Mutating a nanobody against an oyster CDC23 homolog

Target sequence: MKHFFLGHIYLELQLNEEGLKIYQHLMDKGFVKSSFIVSQVAMAYNNMREVYMTVNAFTELTKMDPNRLENMDYFSNTLYIKEMRADLAHLAHRCCDIDKYREETCVVIGKCE

Starting nanobody (VHH) sequence: EVQLVESGGGVVQPGGSLRLSCVASRIPFRRTAMAWYRQTPGNQRDWLATIFPKGLRVYADSVKGRFTVSRDNAKNTVYLQMNSLRPEDTALYYCRDSLLDYWGQGTLVTVSS

Predicted structure:
């Protein structure tokens, strides 16, 4: 069966147990970075509109990759929707400390205002 | 009221093993990523490992290969199996749900020759 470009990538990342077992194996063997896989988990939850799990996964991502800006704009949007203002302010401070002029940082700051 | 109760700490010789447990109550455990941290006096708490609801496991480089995180959703319990322990692993060990910003009292692990 042929798959559409983004739709099939999204379906592969909907966190099915077999897919996660494959990713776990790749991480254990060092073929892929754990931060990349956790970022894909967070984006999958985000695309499924699982707000609680999205925040949980992005929070863990920031602990394991503290200088990361990639996808923090999506994290900020989720925090904004959930009205987690203190966490959103902390994210904005963190992103500014990393790189004040990145697109992701600008979006995060805009969500605080 | 949310409670996180760590146990299983103790005194062990270098090269030894310990298994820590953390029982969580009044959280949506089946949907929550759970993490282990440790703290030495005068230092910040260091992230060690996270286990996601569907079993994905990620580790800090300092413990990868020696520590294994696991969970038992039926018992609302997360475990940390610590092998090949070193004196620098001496610390107070905590489990956490980072979303809820709750910390237990921790369980002390002492590795001494």
């Amino acid at each position: 069966m042929k798959h559409f470009f983004l739709g099939h990538i999204y379906l592969e990342l909907q966190l099915n147990e077999e897919g996660l077992k494959i990713y776990q194996h790749l991480m254990d063997k060092g073929f892929v970075k754990s931060s990349f896989i956790v970022s894909q988990v967070a984006m999958a939850y985000n695309n499924m509109r699982e707000v609680y799990m999205t925040v949980n996964a992005f929070t863990e991502l920031t602990k394991m990759d503290p200088n990361r800006l990639e996808n923090m704009d999506y994290f900020s949007n989720t925090l904004y929707i959930k009205e987690m203002r203190a966490d959103l302010a902390h994210l904005a401070h963190r992103c500014c400390d990393i790189d004040k002029y990145r697109e992701e940082t600008c979006v995060v700051i805009g969500k605080c205002e | 009221e949310v409670q996180l109760v760590e146990s299983g700490g103790g005194v062990v010789q270098p090269g030894g093993s310990l298994r820590l447990s953390c029982v969580a109550s009044r959280i949506p455990f089946r949907r929550t990523a759970m993490a282990w941290y440790r703290q030495t006096p005068g230092n910040q708490r260091d992230w060690l490992a996270t286990i996601f609801p569907k079993g994905l496991r990620v580790y800090a480089d300092s413990v990868k290969g020696r520590f294994t995180v696991s969970r038992d959703n039926a018992k609302n319990t997360v475990y940390l199996q610590m092998n090949s322990l070193r004196p620098e692993d001496t610390a107070l060990y905590y489990c956490r749900d980072s979303l809820l910003d709750y910390w237990g009292q921790g369980t002390l692990v002492t590795v001494s020759s």

The target was cell division cycle protein 23 homolog isoform X2 from Ostreidae, or possibly one domain of it. The site was almost entirely helical. It offered a hydrophobic surface made of L20, M27, I37, V38, V41, A57 and M64, and a more mixed stretch that included Y52, M53, V55, N56, T59, E60 and K63. Residues are numbered sequentially along each chain, without an antibody numbering scheme. All structures and outcomes here were computed, and none was checked by experiment.

In the starting model, binder F52, L56 and V58 of CDR2 lay on the hydrophobic surface, and binder T50 formed a hydrogen bond to target E60. CDR1 gathered around target Y52 and N56, while CDR3 reached target Y52, V55 and E60. Each step was made on the incumbent, the best design up to that point, and compared with it.

Step 1 combined R57K and S98D and was predicted to destabilize the complex severely. Binder R57 had rested against target Q24 and bonded to it through the backbone, while binder S98 had made a hydrogen bond to target E60. The variant could not be placed reliably on the target, so there were no new contacts to inspect and no way to divide the loss between the mutations. The starting design remained the incumbent.

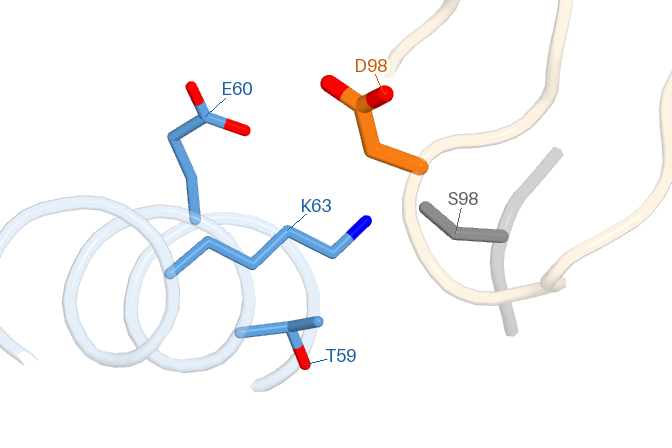
Binder mutation S98D beside target T59, E60 and K63, with the old side chain in gray, the new one in orange and target residues in blue. Dashes in these pictures mark polar contacts in a single prediction; a bond that most other predictions lack is treated as absent in the text.

Step 2 tried F52L alone, and a large destabilization was predicted. The ring of binder F52 had sat against target V38, V41, A57 and E60. Leucine is also hydrophobic but smaller, and may have filled that space poorly in the starting design, although no dependable model emerged to show this. The mutation was set aside.

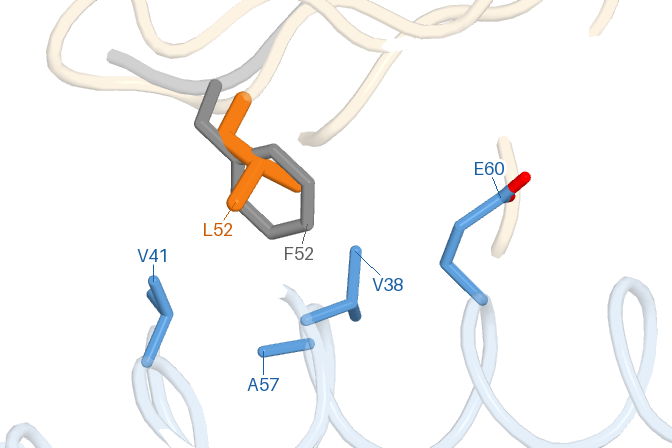
Binder mutation F52L with target V38, V41, A57 and E60.

Step 3, L56Y with S98T, was also predicted to destabilize the complex greatly. Binder L56 had fitted among target Q24, M27 and I37, where a tyrosine might be too bulky. Threonine kept the hydroxyl with which binder S98 had bonded to target E60, but added a methyl group beside it. The variant's position was too uncertain to show which mattered, and neither mutation was kept.

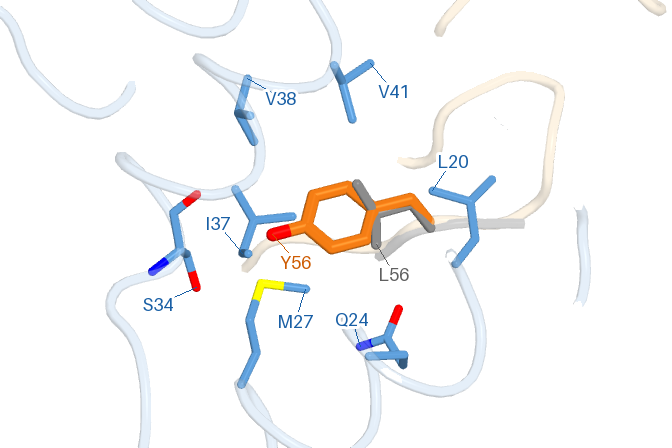
Binder mutation L56Y, overlaid on the earlier design's pose, among target residues including Q24, M27, I37 and V41.

Step 4 introduced A33L and L99M, which left predicted stability about the same. Binder A33 had made a backbone hydrogen bond to target N56, whereas the leucine leaned on target N56 and E60. Methionine at binder position 99 kept the contacts with target Y52 and V55 and added N56. Elsewhere, binder W47 gained a hydrogen bond to target E60, while binder P28, R31 and F52 lost touch with target Y52, M53 and A57, respectively. Gains and losses appeared to cancel, and the incumbent stood.

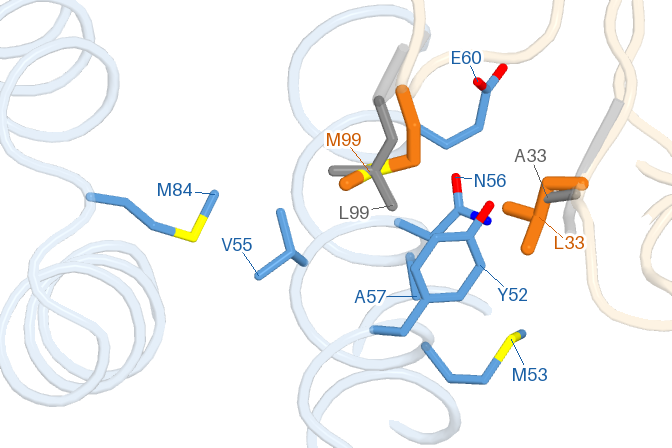
Binder mutations A33L and L99M near target residues including Y52, V55, N56 and E60.

Step 5 paired K54P with S98D and was predicted to stabilize the complex. Binder K54 had touched target L20 and bonded to the backbone of target L15, and proline kept only the L20 contact. At binder position 98, the serine's hydrogen bond to target E60 gave way to an aspartate lying against both E60 and K63. Binder L99 gained contact with target T59, and binder R96 no longer sat close to the like charge of target K63.

An aspartate next to a glutamate is normally unfavorable, but the neighboring lysine may have offset the repulsion. Proline may also have stiffened the CDR2 turn. This step could not separate those effects, though it showed that S98D had not been enough to doom every design carrying it, which cast some suspicion on R57K in step 1. Both K54P and S98D were carried forward in the new incumbent.

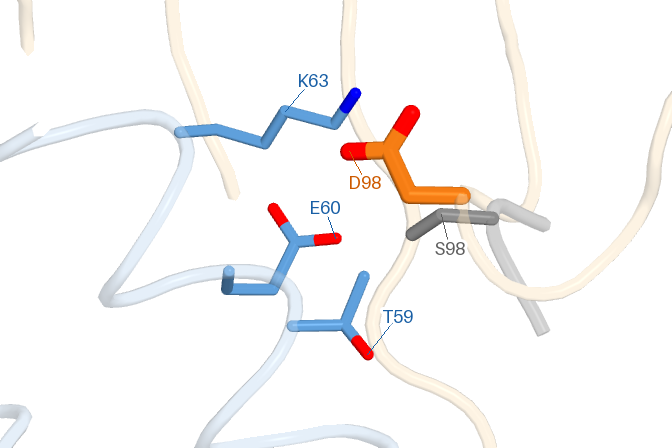
Binder mutation S98D with target T59, E60 and K63.

Step 6 made F52W and D97E, and the prediction was a far less stable complex. In the incumbent, binder F52 contacted target V38, A57 and E60, while binder D97 only grazed target Y52 and N56. Tryptophan may have been too large for the space between the target helices. With no trustworthy placement of the variant, however, the longer acid at binder position 97 could not be cleared of blame. Both mutations were dropped.

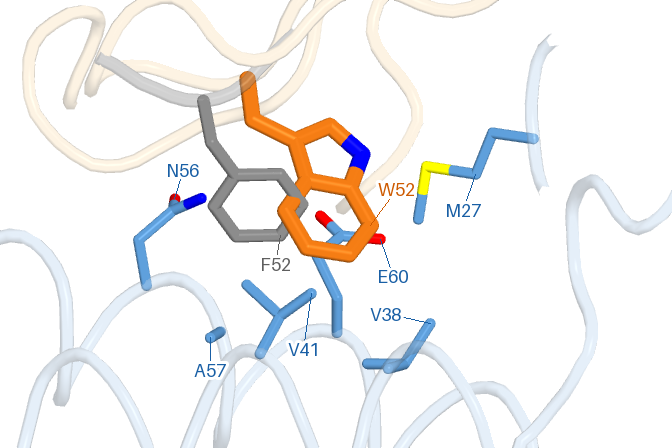
Binder mutation F52W among target M27, V38, V41, N56, A57 and E60.

Step 7 combined P28L with the reversion D98S and was predicted to destabilize the complex. Leucine at binder position 28 touched target Y52, as proline had. Serine at binder position 98 stayed against target E60 but lost K63, and binder R96 was again close to that lysine. Binder T32 also lost its hydrogen bond to target Y52, and binder L99 drew away from target N56 and T59. This fitted a useful role for the aspartate, although P28L may have contributed. The incumbent was retained.

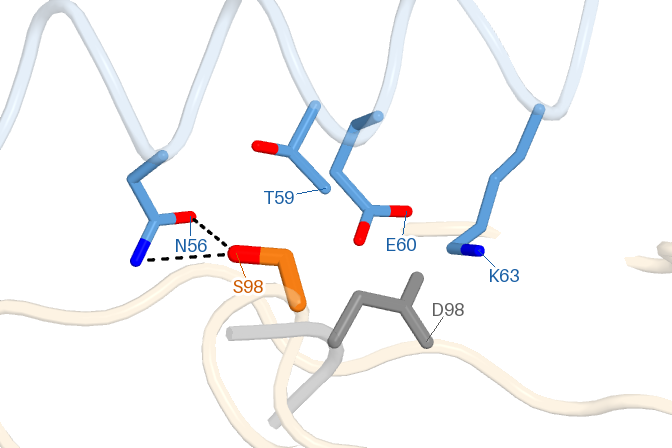
Binder mutation D98S beside target N56, T59, E60 and K63.

Step 8, R31Q, made no appreciable difference to predicted stability. Binder R31 had formed a salt bridge with target E50 and lain against target Y52. Glutamine kept the tyrosine contact and gave up the bridge, which suggested that this charge pair with a target loop was worth little. The incumbent kept its arginine.

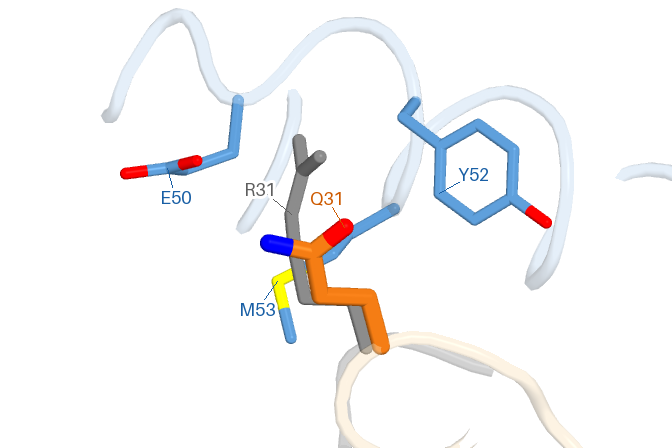
Binder mutation R31Q with target E50, Y52 and M53.

Step 9 tested L56Q, which was predicted to destabilize the complex sharply. Binder L56 had been seated on target M27 and I37, and the variant found no well-defined position. A polar amide is costly to bury against such nonpolar side chains, so the likely reading was that this spot needed a hydrophobic partner. Leucine stayed.

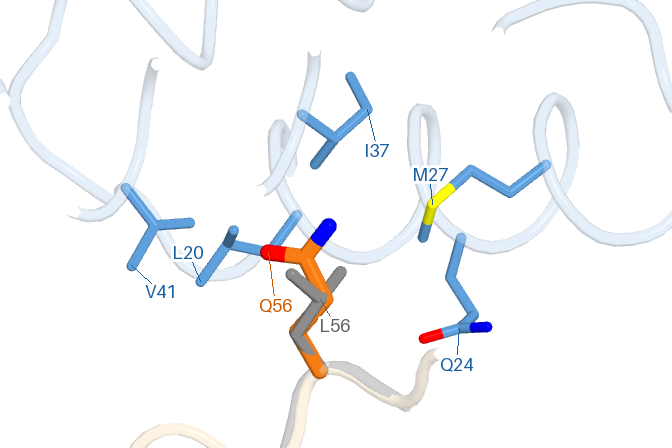
Binder mutation L56Q, overlaid on the earlier design's pose, with target L20, Q24, M27, I37 and V41.

In step 10, D98P brought a large predicted destabilization. The proline touched target T59 and E60 but lacked the aspartate's contact with target K63. As in step 7, binder R96 ended up near that lysine. Binder F52 lost contact with target E60, while binder L56 gained one with target Q24. This single mutation strengthened the inference that the acid helped balance the nearby positive charges, and proline's constrained backbone may have added a penalty of its own. The aspartate was kept.

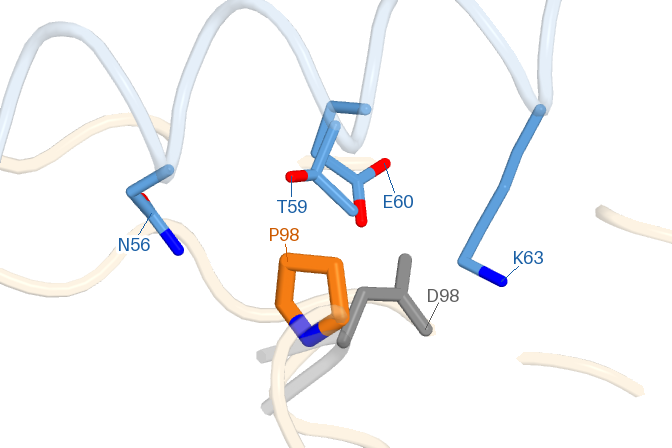
Binder mutation D98P next to target N56, T59, E60 and K63.

Step 11, L99F, was predicted to destabilize the complex. Binder L99 had nestled against target Y52, V55, N56 and T59. Of these, phenylalanine kept only V55, and it reached out to target M84. Binder D97 gained hydrogen bonds to target Y52 and N56, but they apparently did not repay the loss of leucine's close fit along the helix. The incumbent was unchanged.

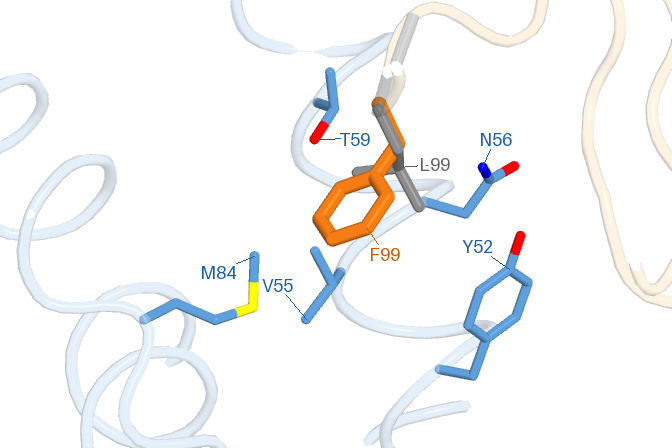
Binder mutation L99F with target Y52, V55, N56, T59 and M84.

Step 12 joined R31E and P54Y, with an essentially neutral predicted effect. Glutamate at binder position 31 lost the salt bridge to target E50, stayed on target Y52 and made a backbone hydrogen bond to target N56. Tyrosine at binder position 54 extended the proline's contact with target L20 to V41, Y45 and M53. Meanwhile, binder P28 left target Y52, and binder T32 and A33 lost their hydrogen bonds to target Y52 and N56. Broader CDR2 packing may have been offset by a looser CDR1. Neither mutation was adopted.

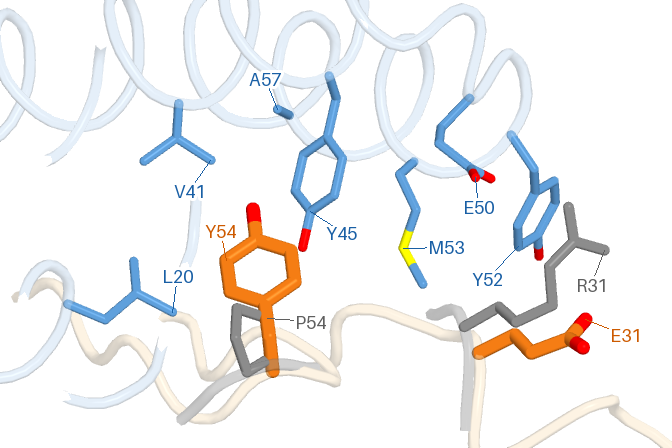
Binder mutations P54Y and R31E among target residues including L20, V41, Y45, E50, Y52 and M53.

Step 13 introduced G55K and was predicted to destabilize the complex strongly. Binder G55 had only brushed target Q24, and the variant gave no reliable arrangement, so the contacts did not explain the loss. Glycine can take backbone angles that other residues resist, and the CDR2 turn may have depended on that. It stayed in place.

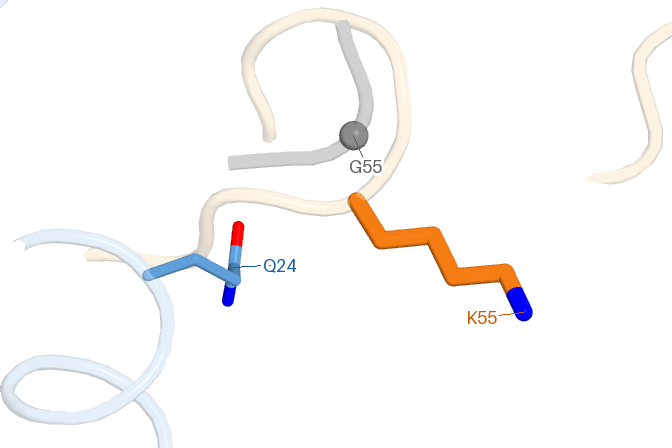
Binder mutation G55K beside target Q24.

For step 14, A33T with T50R, the prediction was again a severe destabilization. Binder A33 and T50 had both rested on target E60, with T50 hydrogen bonded to it and the A33 backbone bonded to target N56. Arginine could in principle pair with the glutamate, but there may have been too little room for larger side chains. No credible model of the variant was available to assign the cause, and both mutations were discarded.

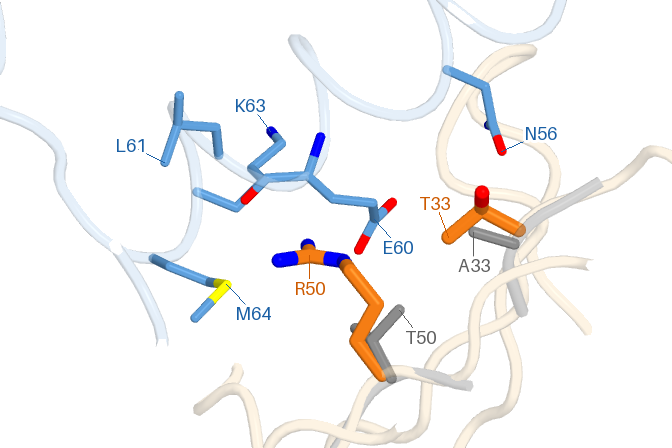
Binder mutations T50R and A33T, overlaid on the earlier design's pose, with target N56, E60, L61, K63 and M64.

Step 15 repeated F52L, and this time it was predicted to stabilize the complex. Leucine kept the phenylalanine's contacts with target V38 and A57 and shed the one with target E60. The salt bridge from binder R31 to target E50 disappeared too, a loss that step 8 had suggested was tolerable. The smaller side chain may have covered the nonpolar patch without crowding the glutamate, but the contacts did not account for the reversal from step 2. The two backgrounds differed only by K54P and S98D, so the benefit appeared to depend on one or both. This variant became the incumbent.

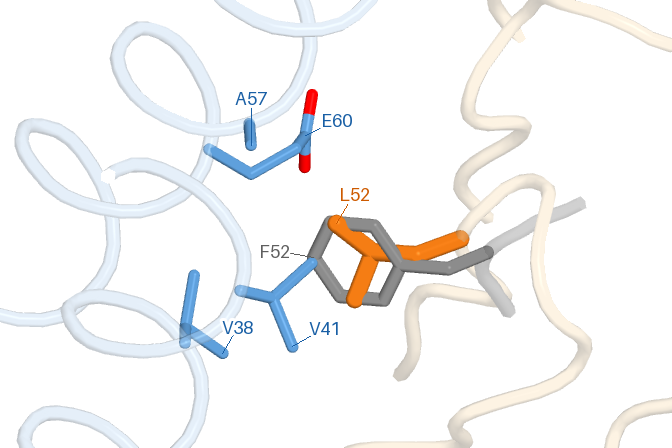
Binder mutation F52L among target V38, V41, A57 and E60.

Step 16 combined T32L and L56F, which were predicted to destabilize the complex heavily. T32L removed the hydroxyl available for hydrogen bonding to target Y52, and L56F put a ring where leucine had met target M27 and I37. Either could have been responsible, since the variant could not be positioned with confidence. The incumbent held.

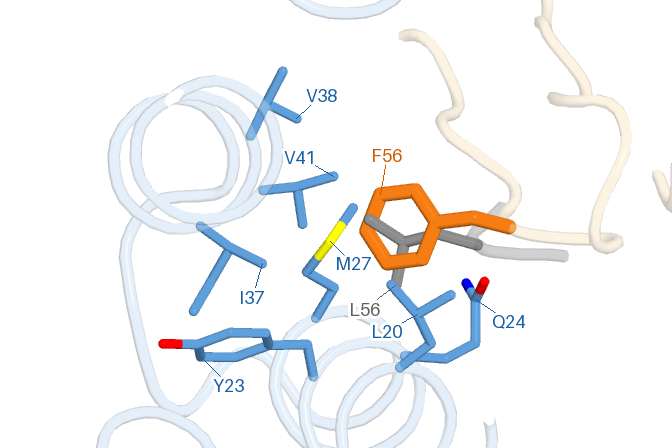
Binder mutation L56F surrounded by target residues including Y23, Q24, M27, I37 and V41.

The best design overall came from step 15 and carried F52L, K54P and S98D. Its complex was predicted to be far more stable than the starting one, with moderate confidence in the modelled interface.

Final sequence: EVQLVESGGGVVQPGGSLRLSCVASRIPFRRTAMAWYRQTPGNQRDWLATILPPGLRVYADSVKGRFTVSRDNAKNTVYLQMNSLRPEDTALYYCRDDLLDYWGQGTLVTVSS

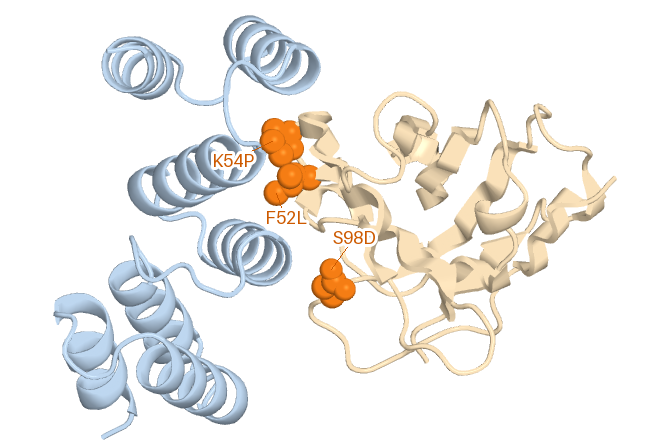
The whole final complex, with the target in pale blue, the binder in pale orange and the side chains changed by F52L, K54P and S98D as orange spheres.

On the target's hydrophobic surface, the predictions favored compact nonpolar side chains from CDR2. Binder L56 covered target M27 and I37, binder V58 met target M27, S34 and M64, and binder L52 lay on target V38 and A57. Leucine beat phenylalanine at binder position 52 only once P54 and D98 were present, so a mutation rejected in one background could be worth retrying in another. Along the more polar helix, the models favored aspartate at binder position 98 near target K63, despite the adjacent target E60, and leucine at binder position 99 against target Y52, V55, N56 and T59. The small binder residues T32, A33 and T50 supplied hydrogen bonds to target Y52, N56 and E60, though none was varied alone. The salt bridge to target E50 appeared dispensable.

The clearest things to avoid in the binder, by these predictions, were glutamine at 56, lysine in place of G55, proline at 98 and phenylalanine at 99. Aromatic rings at 56, tryptophan at 52, arginine at 50, leucine at 32 and lysine at 57 also appeared only in strongly disfavored designs, but each came with a second mutation, so the case against them was weaker.